User: A tyrosine, set in a helix between an aspartate and a glutamate, marks the site on this DUF2969 domain-containing protein from Vagococcus. The binder is a nanobody, and both chains are numbered sequentially.

Target: MMRKNKPVEVEIKETETIKDGKTIVCHQLFIGKKMIGEVLEVDSSKYEIKSEESFVGIAKTMDQGYEEVLRNWNLHN

Starting nanobody: DVQLVESGGGLVQPGGSLRLSCAASESIFSGNAMAWYRQGPGEQRELVAVILTSGITGYADSVKGRFTISRDNAKNMVYLLMSNLRPEDTAVYYCNRLRRSPWGQGTQVTVSS

This is the structural model for those sequences.
Amino acid sequence: MMRKNKPVEVEIKETETIKDGKTIVCHQLFIGKKMIGEVLEVDSSKYEIKSEESFVGIAKTMDQGYEEVLRNWNLHN
Amino acid sequence: DVQLVESGGGLVQPGGSLRLSCAASESIFSGNAMAWYRQGPGEQRELVAVILTSGITGYADSVKGRFTISRDNAKNMVYLLMSNLRPEDTAVYYCNRLRRSPWGQGTQVTVSS
């Protein structure tokens, strides 16, 4: 467990949003009261990643999406 | 082989604890983030906790600090340790990979004052 070197607990919120006329699932990640990023499930193999509302890339799994959000946050905090 | 079996639910007093278990087929479990969802009476199913293959975890605000998700990759098991339970935690709890069919039958947790 690697979380002892980061004394924060990640809060998640699963929501739905409309993109290009389709309903897609979004996972918002928070540390404290600050949203640090989002992972949008476009389909089962395509996840769009945002860090503090800026698009940062595409992942093939939700796992990779979460990791990229956290990596970007670590680089700026 | 394509099964999700949740167990460990029951009736508990406020402030009590329960440990939920989920047995998942290899095809659902291997290589996937796993999650617990819950659905209370008249409510939509909501995400409660997630655990990545890496072991990174995340929680809904309503359960943060009270629930702990874990996984045993050798046994294809996911667990939810619930503590300091409140009446609003009453729900049917489901495990799955993130937002995918099929769903299991779930396990009922009832927190009665």
């Amino acid at each position: 467990m690697m979380r002892k070197n980061k004394p924060v607990e990640v809060e998640i919120k699963e929501t739905e949003t409309i993109k290009d006329g389709k309903t897609i699932v979004c996972h918002q990640l928070f540390i404290g009261k600050k949203m640090i990023g989002e992972v949008l499930e476009v389909d089962s193999s395509k996840y769009e990643i945002k860090s503090e509302e800026s698009f940062v890339g595409i992942a093939k799994t939700m796992d990779q999406g979460y990791e990229e959000v956290l990596r970007n946050w670590n680089l700026h905090n | 082989d394509v099964q999700l079996v949740e167990s460990g639910g029951g009736l508990v007093q406020p402030g009590g604890s329960l440990r939920l278990s989920c047995a998942a087929s290899e095809s659902i479990f291997s290589g996937n983030a796993m999650a617990w969802y819950r659905q209370g009476p008249g409510e939509q199913r909501e995400l409660v906790a997630v655990i990545l293959t890496s072991g990174i975890t995340g929680y809904a605000d309503s359960v943060k600090g009270r629930f702990t998700i874990s996984r045993d990759n050798a046994k294809n098991m996911v667990y939810l340790l619930m503590s300091n339970l409140r009446p609003e935690d009453t729900a049917v709890y489901y495990c799955n990979r993130l937002r995918r069919s099929p769903w299991g039958q779930g396990t009922q947790v009832t927190v009665s004052s």

How do they meet?

Advisor: The structures and changes in binding described here all come from computation, not experiment. The nanobody's CDR2 lies against the target's helix at Asp63, Tyr66, Glu67 and Leu70, while its Tyr59 pairs backbone to backbone with the target's strand at Val10 and Ile12. In CDR3, Arg99 forms salt bridges with the target's Glu14 and Glu16. Each candidate makes its substitutions in the running best nanobody and replaces it only if predicted to bind better.

User: Would Asn32→Tyr + Thr57→Ala be a gain or a loss for binding?

Advisor: A predicted gain, so both carry forward. In CDR1, Asn32 only grazes the target's Asp63, and tyrosine finds no steady partner. In CDR2, position 57 brushes the target's Val10 either way. The binder's Ala33 even loses its backbone hydrogen bond to Asp63, so the contacts leave the gain unexplained.

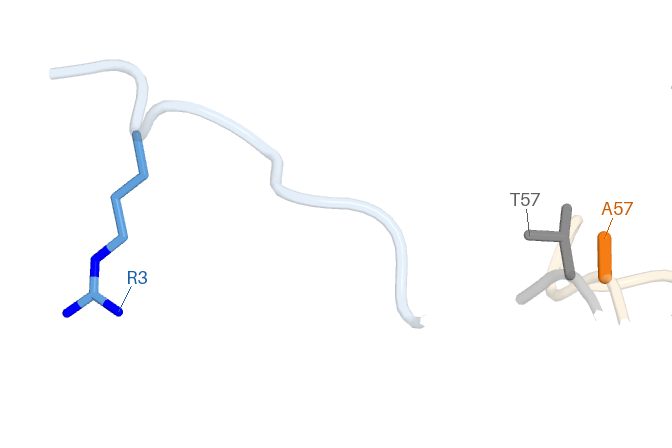
Thr57→Ala with the target's Arg3, showing the old side chain in gray, the new in orange and target residues in blue. The close-ups each come from a single predicted structure, whose polar contacts are dashed; the discussion ignores those that don't recur across predictions.

User: Would Ser54→Val + Leu98→Val help or hurt the interaction?

Advisor: Hurt, badly, in the prediction. Ser54 in CDR2 has a backbone hydrogen bond to the target's Asp63, and Leu98 in CDR3 rests on its Met62. With the valines, no reliable binding arrangement emerges, and either could be responsible.

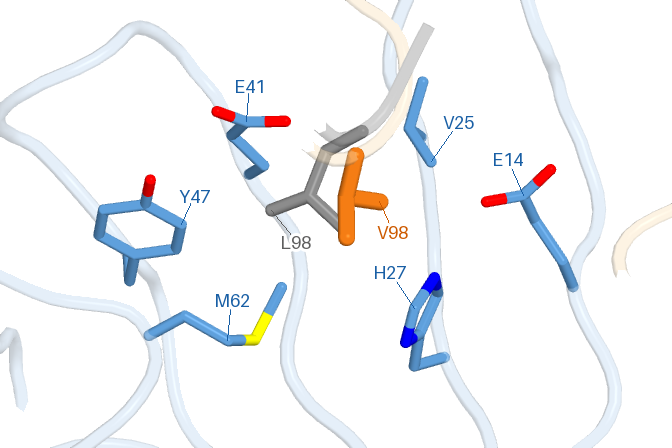
Leu98→Val laid onto the earlier design's pose, with the target's His27, Tyr47 and Met62.

User: Evaluate the effect of Arg100→Lys on affinity.

Advisor: Predicted affinity increases, and the lysine stays. This CDR3 arginine merely leans on the target's Ser44, whereas lysine hydrogen-bonds to the backbone of Thr23 and forms a salt bridge with Glu41. The charge is unchanged, so better placement probably matters. The binder's Tyr59 also picks up contact with the target's Glu9.

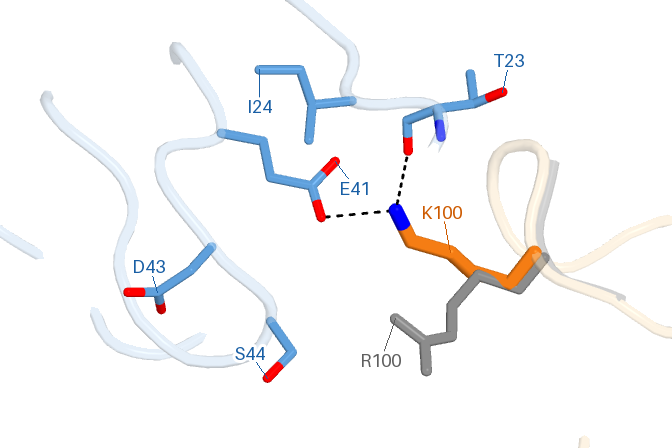
Arg100→Lys with the target's Thr23, Glu41 and Ser44.

User: Is Ala33→Arg + Gly58→Val a gain or a loss?

Advisor: A large predicted loss. In the running best, Ala33 again has its backbone hydrogen bond to the target's Asp63, and Gly58 in CDR2 skims Val10 and Ile12. The candidate cannot be placed with confidence. Added bulk at either position may crowd the interface.

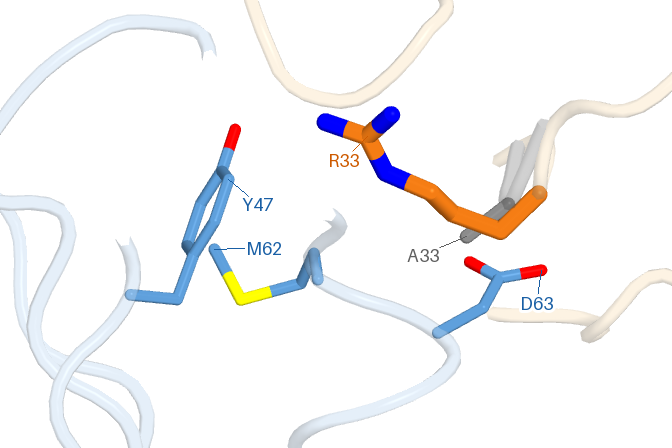
Ala33→Arg with the target's Tyr47, Met62 and Asp63.

User: Does Leu52→Tyr help or hurt?

Advisor: It is expected to hurt severely. Leu52 in CDR2 nestles against the target's Asp63 and Tyr66, and tyrosine alone is enough to leave the complex without a dependable model. A large, rigid ring probably fits this stretch of helix poorly.

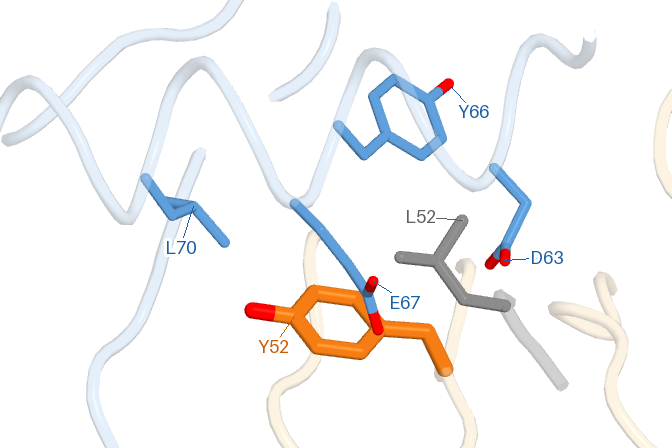
Leu52→Tyr with the target's Asp63, Tyr66, Glu67 and Leu70.

User: What does Ser54→Asp do to affinity?

Advisor: Computed affinity falls sharply. Ser54 now sits just within reach of the target's Glu67, and with aspartate no convincing complex forms. Repulsion from the acidic helix is plausible, though losing serine's small hydroxyl side chain may matter too.

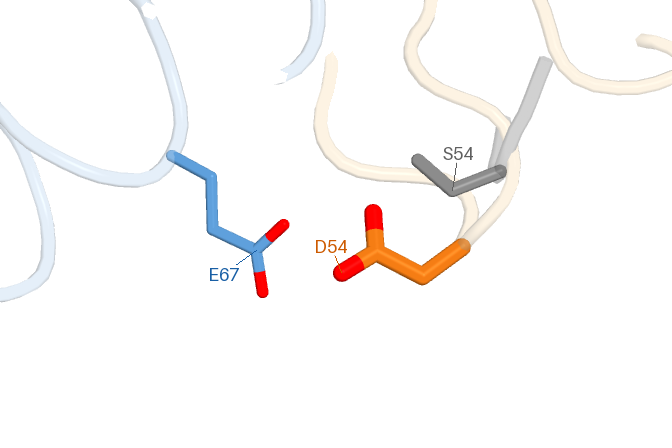
Ser54→Asp with the target's Glu67.

User: Would Val50→Asp + Ser54→Gly be a gain or a loss?

Advisor: A heavy loss, as modelled. Val50 in CDR2 lies against the target's Tyr66, Ser54 is near Glu67, and the candidate has no trustworthy pose. Burying a charge against the ring is likely costly, but the glycine may contribute.

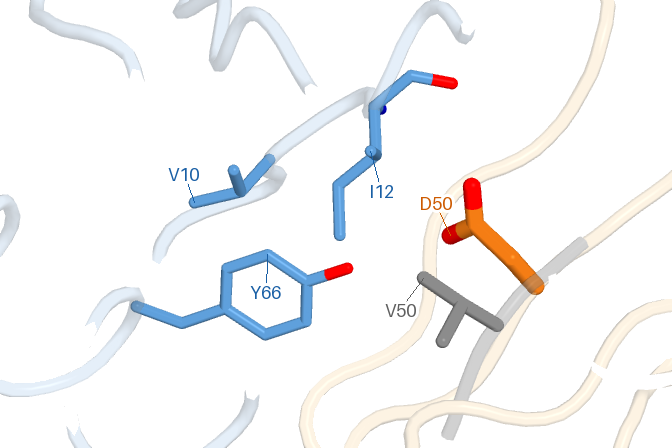
Val50→Asp with the target's Val10, Ile12 and Tyr66.

User: Would Leu52→Met + Gly58→Val help or hurt?

Advisor: Hurt considerably, by the prediction. Methionine keeps leucine's contacts with the target's Asp63 and Tyr66, and valine presses on Val10 and Ile12, which glycine only skims. But the binder's Thr53 loses its hydrogen bonds to Asp63, and Tyr59 leaves Glu9, suggesting that CDR2 is displaced.

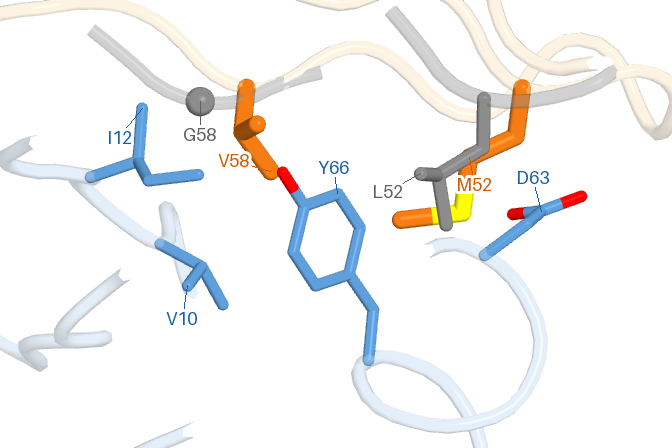
Leu52→Met + Gly58→Val with the target's Val10, Ile12, Asp63 and Tyr66.

User: Evaluate Ala57→Phe + Gly58→Leu.

Advisor: Predicted affinity decreases. Phenylalanine gives up alanine's light touch on the target's Val10, while leucine reaches Val10, Ile12 and Tyr66. Again the binder's Thr53 loses its hydrogen bonds to Asp63, and the added hydrophobic contact apparently does not compensate.

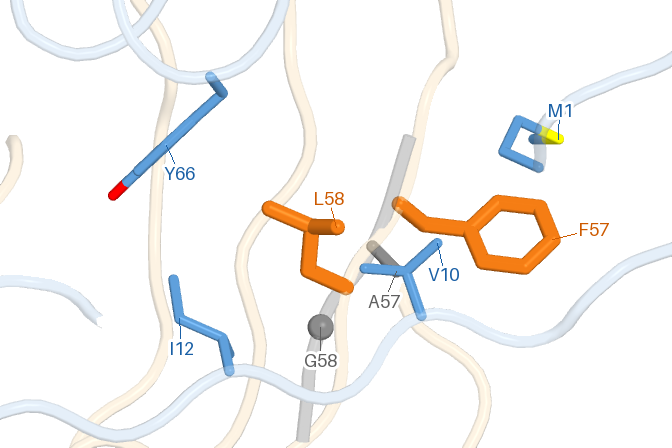
Ala57→Phe + Gly58→Leu with the target's Val10, Ile12 and Tyr66.

User: Gain or loss for Ile56→Glu + Tyr59→Phe?

Advisor: A large computed loss, with no credible placement on the target. In CDR2, Ile56 covers the target's Leu70, while Tyr59 touches Glu9 and pairs with the strand. Phenylalanine keeps the backbone groups needed for pairing, so a charge facing Leu70 is the likelier culprit, though neither is tested alone.

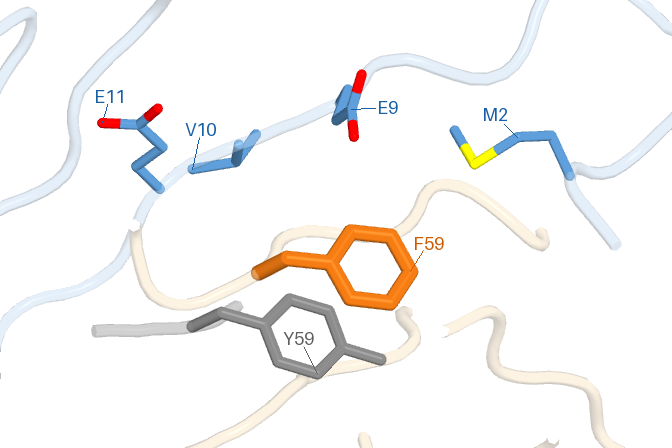
Tyr59→Phe with the target's Glu9, Val10 and Glu11.

User: Does Ala33→Val + Gly58→Ser help or hurt?

Advisor: It is predicted to hurt greatly. Ala33's backbone bonds to the target's Asp63 and Gly58 lies by Val10 and Ile12, but the candidate's pose is too uncertain to read. Even serine may be too much at 58, although valine could share the blame.

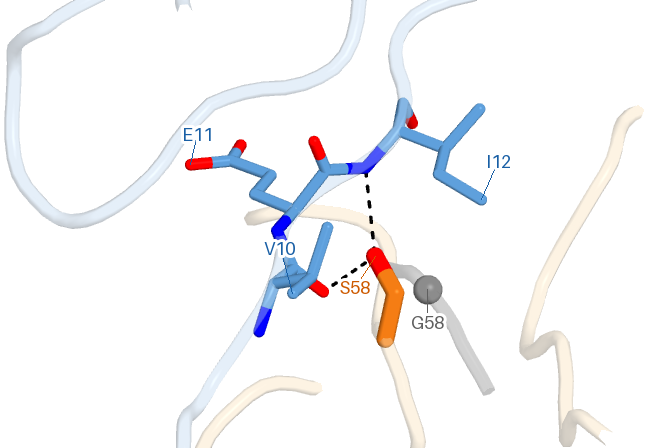
Gly58→Ser with the target's Val10, Glu11 and Ile12.

User: How does Gly58→Ile + Tyr59→Arg affect affinity?

Advisor: Modelled affinity drops. Isoleucine spreads over the target's Val10, Glu11, Ile12 and Leu29, and arginine turns contact with Glu9 into a salt bridge. However, backbone pairing with Val10 disappears, the binder's Thr53 releases Asp63, and Ile56 leaves Leu70. Filling position 58 may pry CDR2 away from the helix.

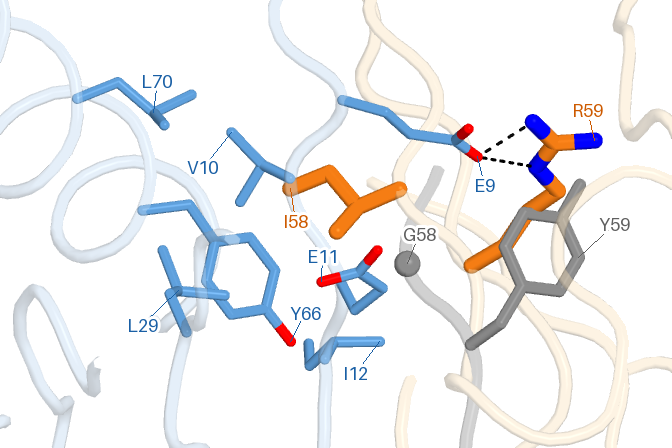
Gly58→Ile + Tyr59→Arg with the target's Glu9, Val10, Ile12 and Leu29.

User: Would Ala33→Leu + Thr53→Ser be a gain or a loss?

Advisor: A predicted gain, and the pair joins the running best. Leucine keeps the backbone hydrogen bond to the target's Asp63 and adds packing against Asp63 and Tyr66, while serine preserves threonine's hydrogen bonds. The binder's Tyr32 also reaches the target's Thr61, and Leu52 reaches Glu67. Fuller coverage of the helix probably helps, though the credit cannot be divided.

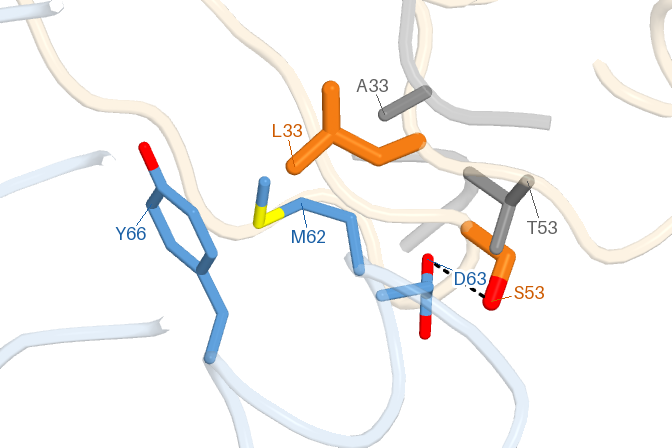
Ala33→Leu + Thr53→Ser with the target's Met62, Asp63 and Tyr66.

User: Would Gly31→Arg + Tyr59→Arg help or hurt?

Advisor: Neither, really, in the prediction, so the running best stands. Position 31 in CDR1 only grazes the target's Asp63 either way. Arg59 keeps the strand pairing and forms a salt bridge with Glu9, but the binder's Lys64 loses its own with Glu11, perhaps an even trade. Since Arg59 is tolerated here, suspicion for its earlier loss falls on Ile58.

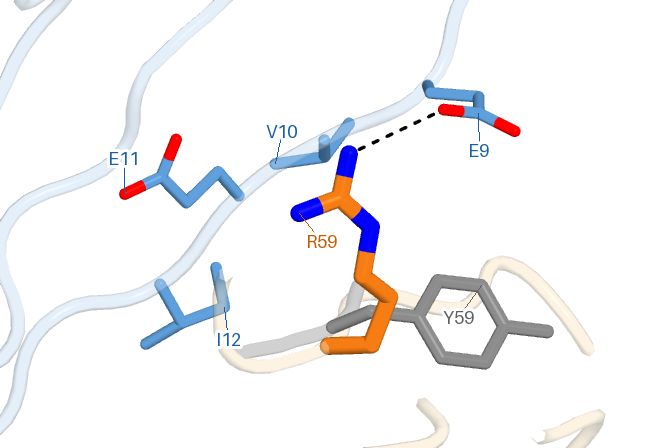
Tyr59→Arg with the target's Glu9, Val10, Glu11 and Ile12.

User: Evaluate the effect of Leu33→Ile + Leu98→Gly.

Advisor: No discernible effect on predicted affinity, and neither is kept. Isoleucine contacts the target's Met62, Asp63 and Tyr66 but lacks the backbone hydrogen bond. Glycine gives up leucine's hold on Tyr47 and Met62, while the binder's Lys100 gains hydrogen bonds to Tyr47 and the backbone of Ser44. These shifts may cancel.

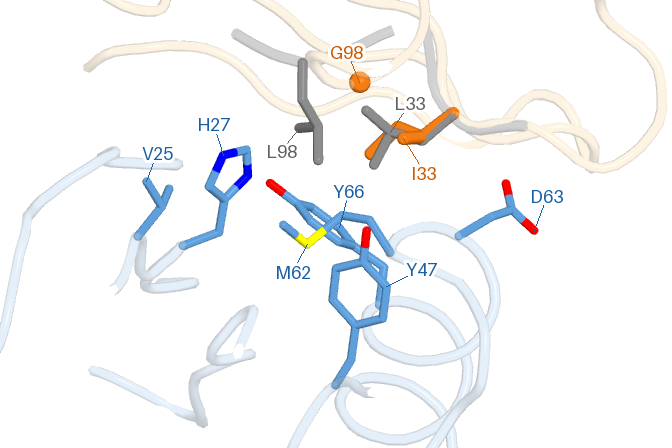
Leu33→Ile + Leu98→Gly with the target's Tyr47, Met62, Asp63 and Tyr66.

User: Is Leu52→Trp + Ser54→Arg a gain or a loss?

Advisor: A steep predicted loss. Tryptophan touches the target's Tyr66 and Leu70, abandoning leucine's contacts with Asp63 and Glu67. Arginine replaces serine's hydrogen bond to Glu67 with a salt bridge. Even with complementary charge, these large side chains seem to suit the helix poorly.

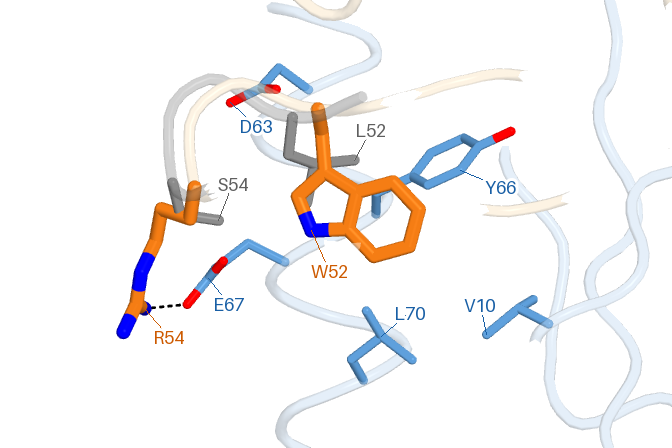
Leu52→Trp + Ser54→Arg with the target's Asp63, Tyr66, Glu67 and Leu70.

User: Does Leu33→Pro + Ser53→Thr help or hurt?

Advisor: Neither, as computed, so nothing carries forward. Proline has no backbone NH to offer the target's Asp63 and trades leucine's packing for contact with Met62. Threonine keeps serine's hydrogen bonds and also rests against Asp63. The binder's Tyr32, Val50 and Leu52 lose some packing, so the contacts do not fully explain the tie.

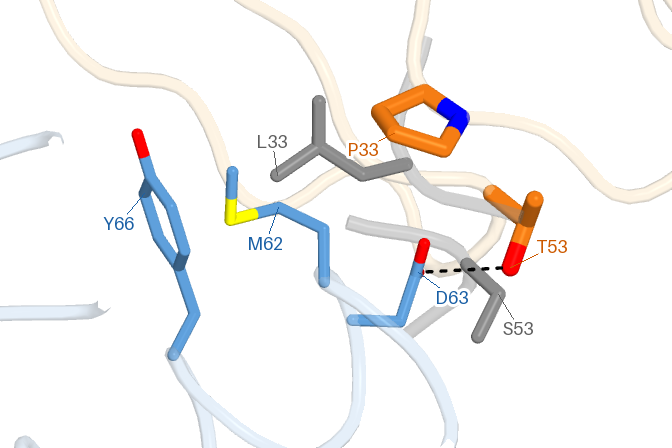
Leu33→Pro + Ser53→Thr with the target's Met62, Asp63 and Tyr66.

User: What is the effect of Tyr32→Gly + Leu98→Gly on affinity?

Advisor: Predicted affinity increases, and both glycines are kept. Position 32 gives up the target's Thr61, position 98 gives up Tyr47 and Met62, and Lys100 loses its salt bridge with Glu41. In return, the binder's framework Leu47 reaches the target's His27, and Lys100 settles on Val25. Less bulk may let the nanobody sit closer to the strands, though the contacts explain this only partly.

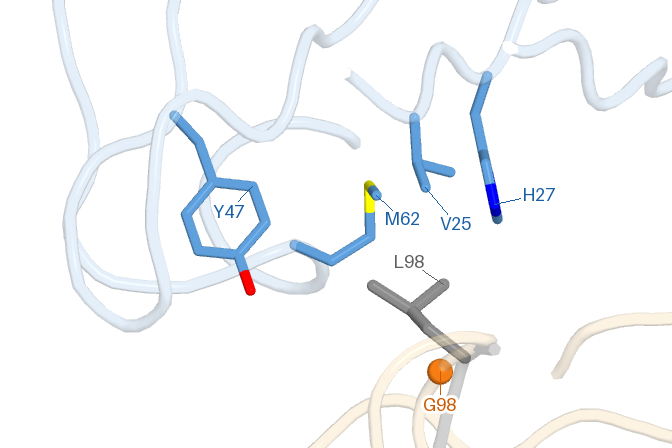
Leu98→Gly with the target's Val25, His27, Tyr47 and Met62.

User: Would Leu52→Phe + Ser53→Lys be a gain or a loss?

Advisor: A large predicted loss, leaving no reliable model of the complex. Leu52 fits against the target's Asp63, Tyr66 and Glu67, and Ser53 hydrogen-bonds to Asp63. The candidate puts another ring at 52 and removes the hydroxyl at 53, and either could disrupt that fit.

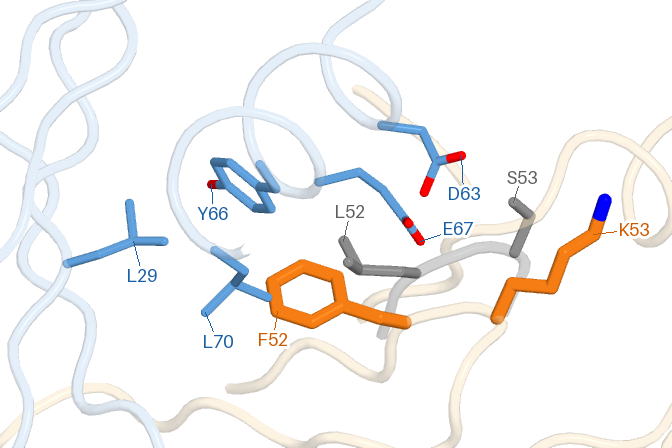
Leu52→Phe + Ser53→Lys with the target's Asp63, Tyr66 and Glu67.

User: Which design comes out best?

Advisor: The one that differs from the start by Asn32→Gly + Ala33→Leu + Thr53→Ser + Thr57→Ala + Leu98→Gly + Arg100→Lys. It is predicted to bind far better, with a confidently modelled interface.

Its sequence: DVQLVESGGGLVQPGGSLRLSCAASESIFSGGLMAWYRQGPGEQRELVAVILSSGIAGYADSVKGRFTISRDNAKNMVYLLMSNLRPEDTAVYYCNRGRKSPWGQGTQVTVSS

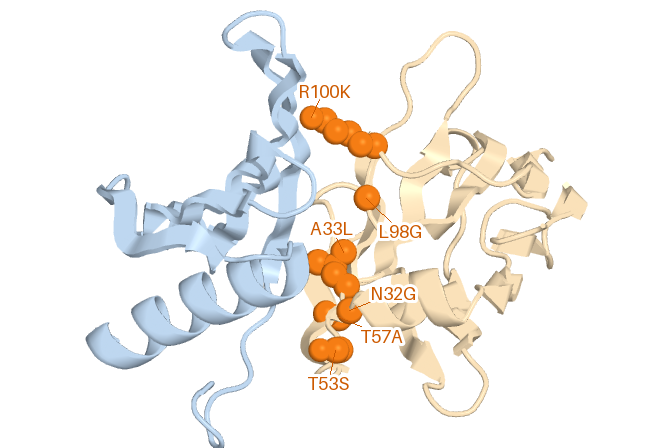
The whole final complex, with the target pale blue, the binder pale orange and side chains that differ from the start as orange spheres.

User: What does this target want from a binder?

Advisor: The predictions favor a close-fitting CDR2 with modest side chains. The binder's Val50, Leu52 and Ile56 supply aliphatic packing around the target's Ile12, Tyr66 and Leu70, with Leu33 adding cover on the helix. Serine or threonine at 53 hydrogen-bonds to the target's Asp63, and serine at 54 to Glu67.

Along the strands, the binder's position 59 pairs through its backbone, as tyrosine or arginine, and Tyr37 hydrogen-bonds to the target's Glu14. The binder's Lys64 and Arg99 meet the target's Glu11, Glu14 and Glu16, although none of Tyr37, Lys64 and Arg99 is varied. Lysine is favored over arginine at 100, and glycines at 32 and 98 do well together.

The predictions disfavor aromatic rings at 52, acidic residues at 50, 54 or 56, and any replacement tried for Ser54 or Gly58, though much of that evidence comes from paired substitutions. Extra packing or a new salt bridge appears not to pay when it costs CDR2 its hold on the target's Asp63.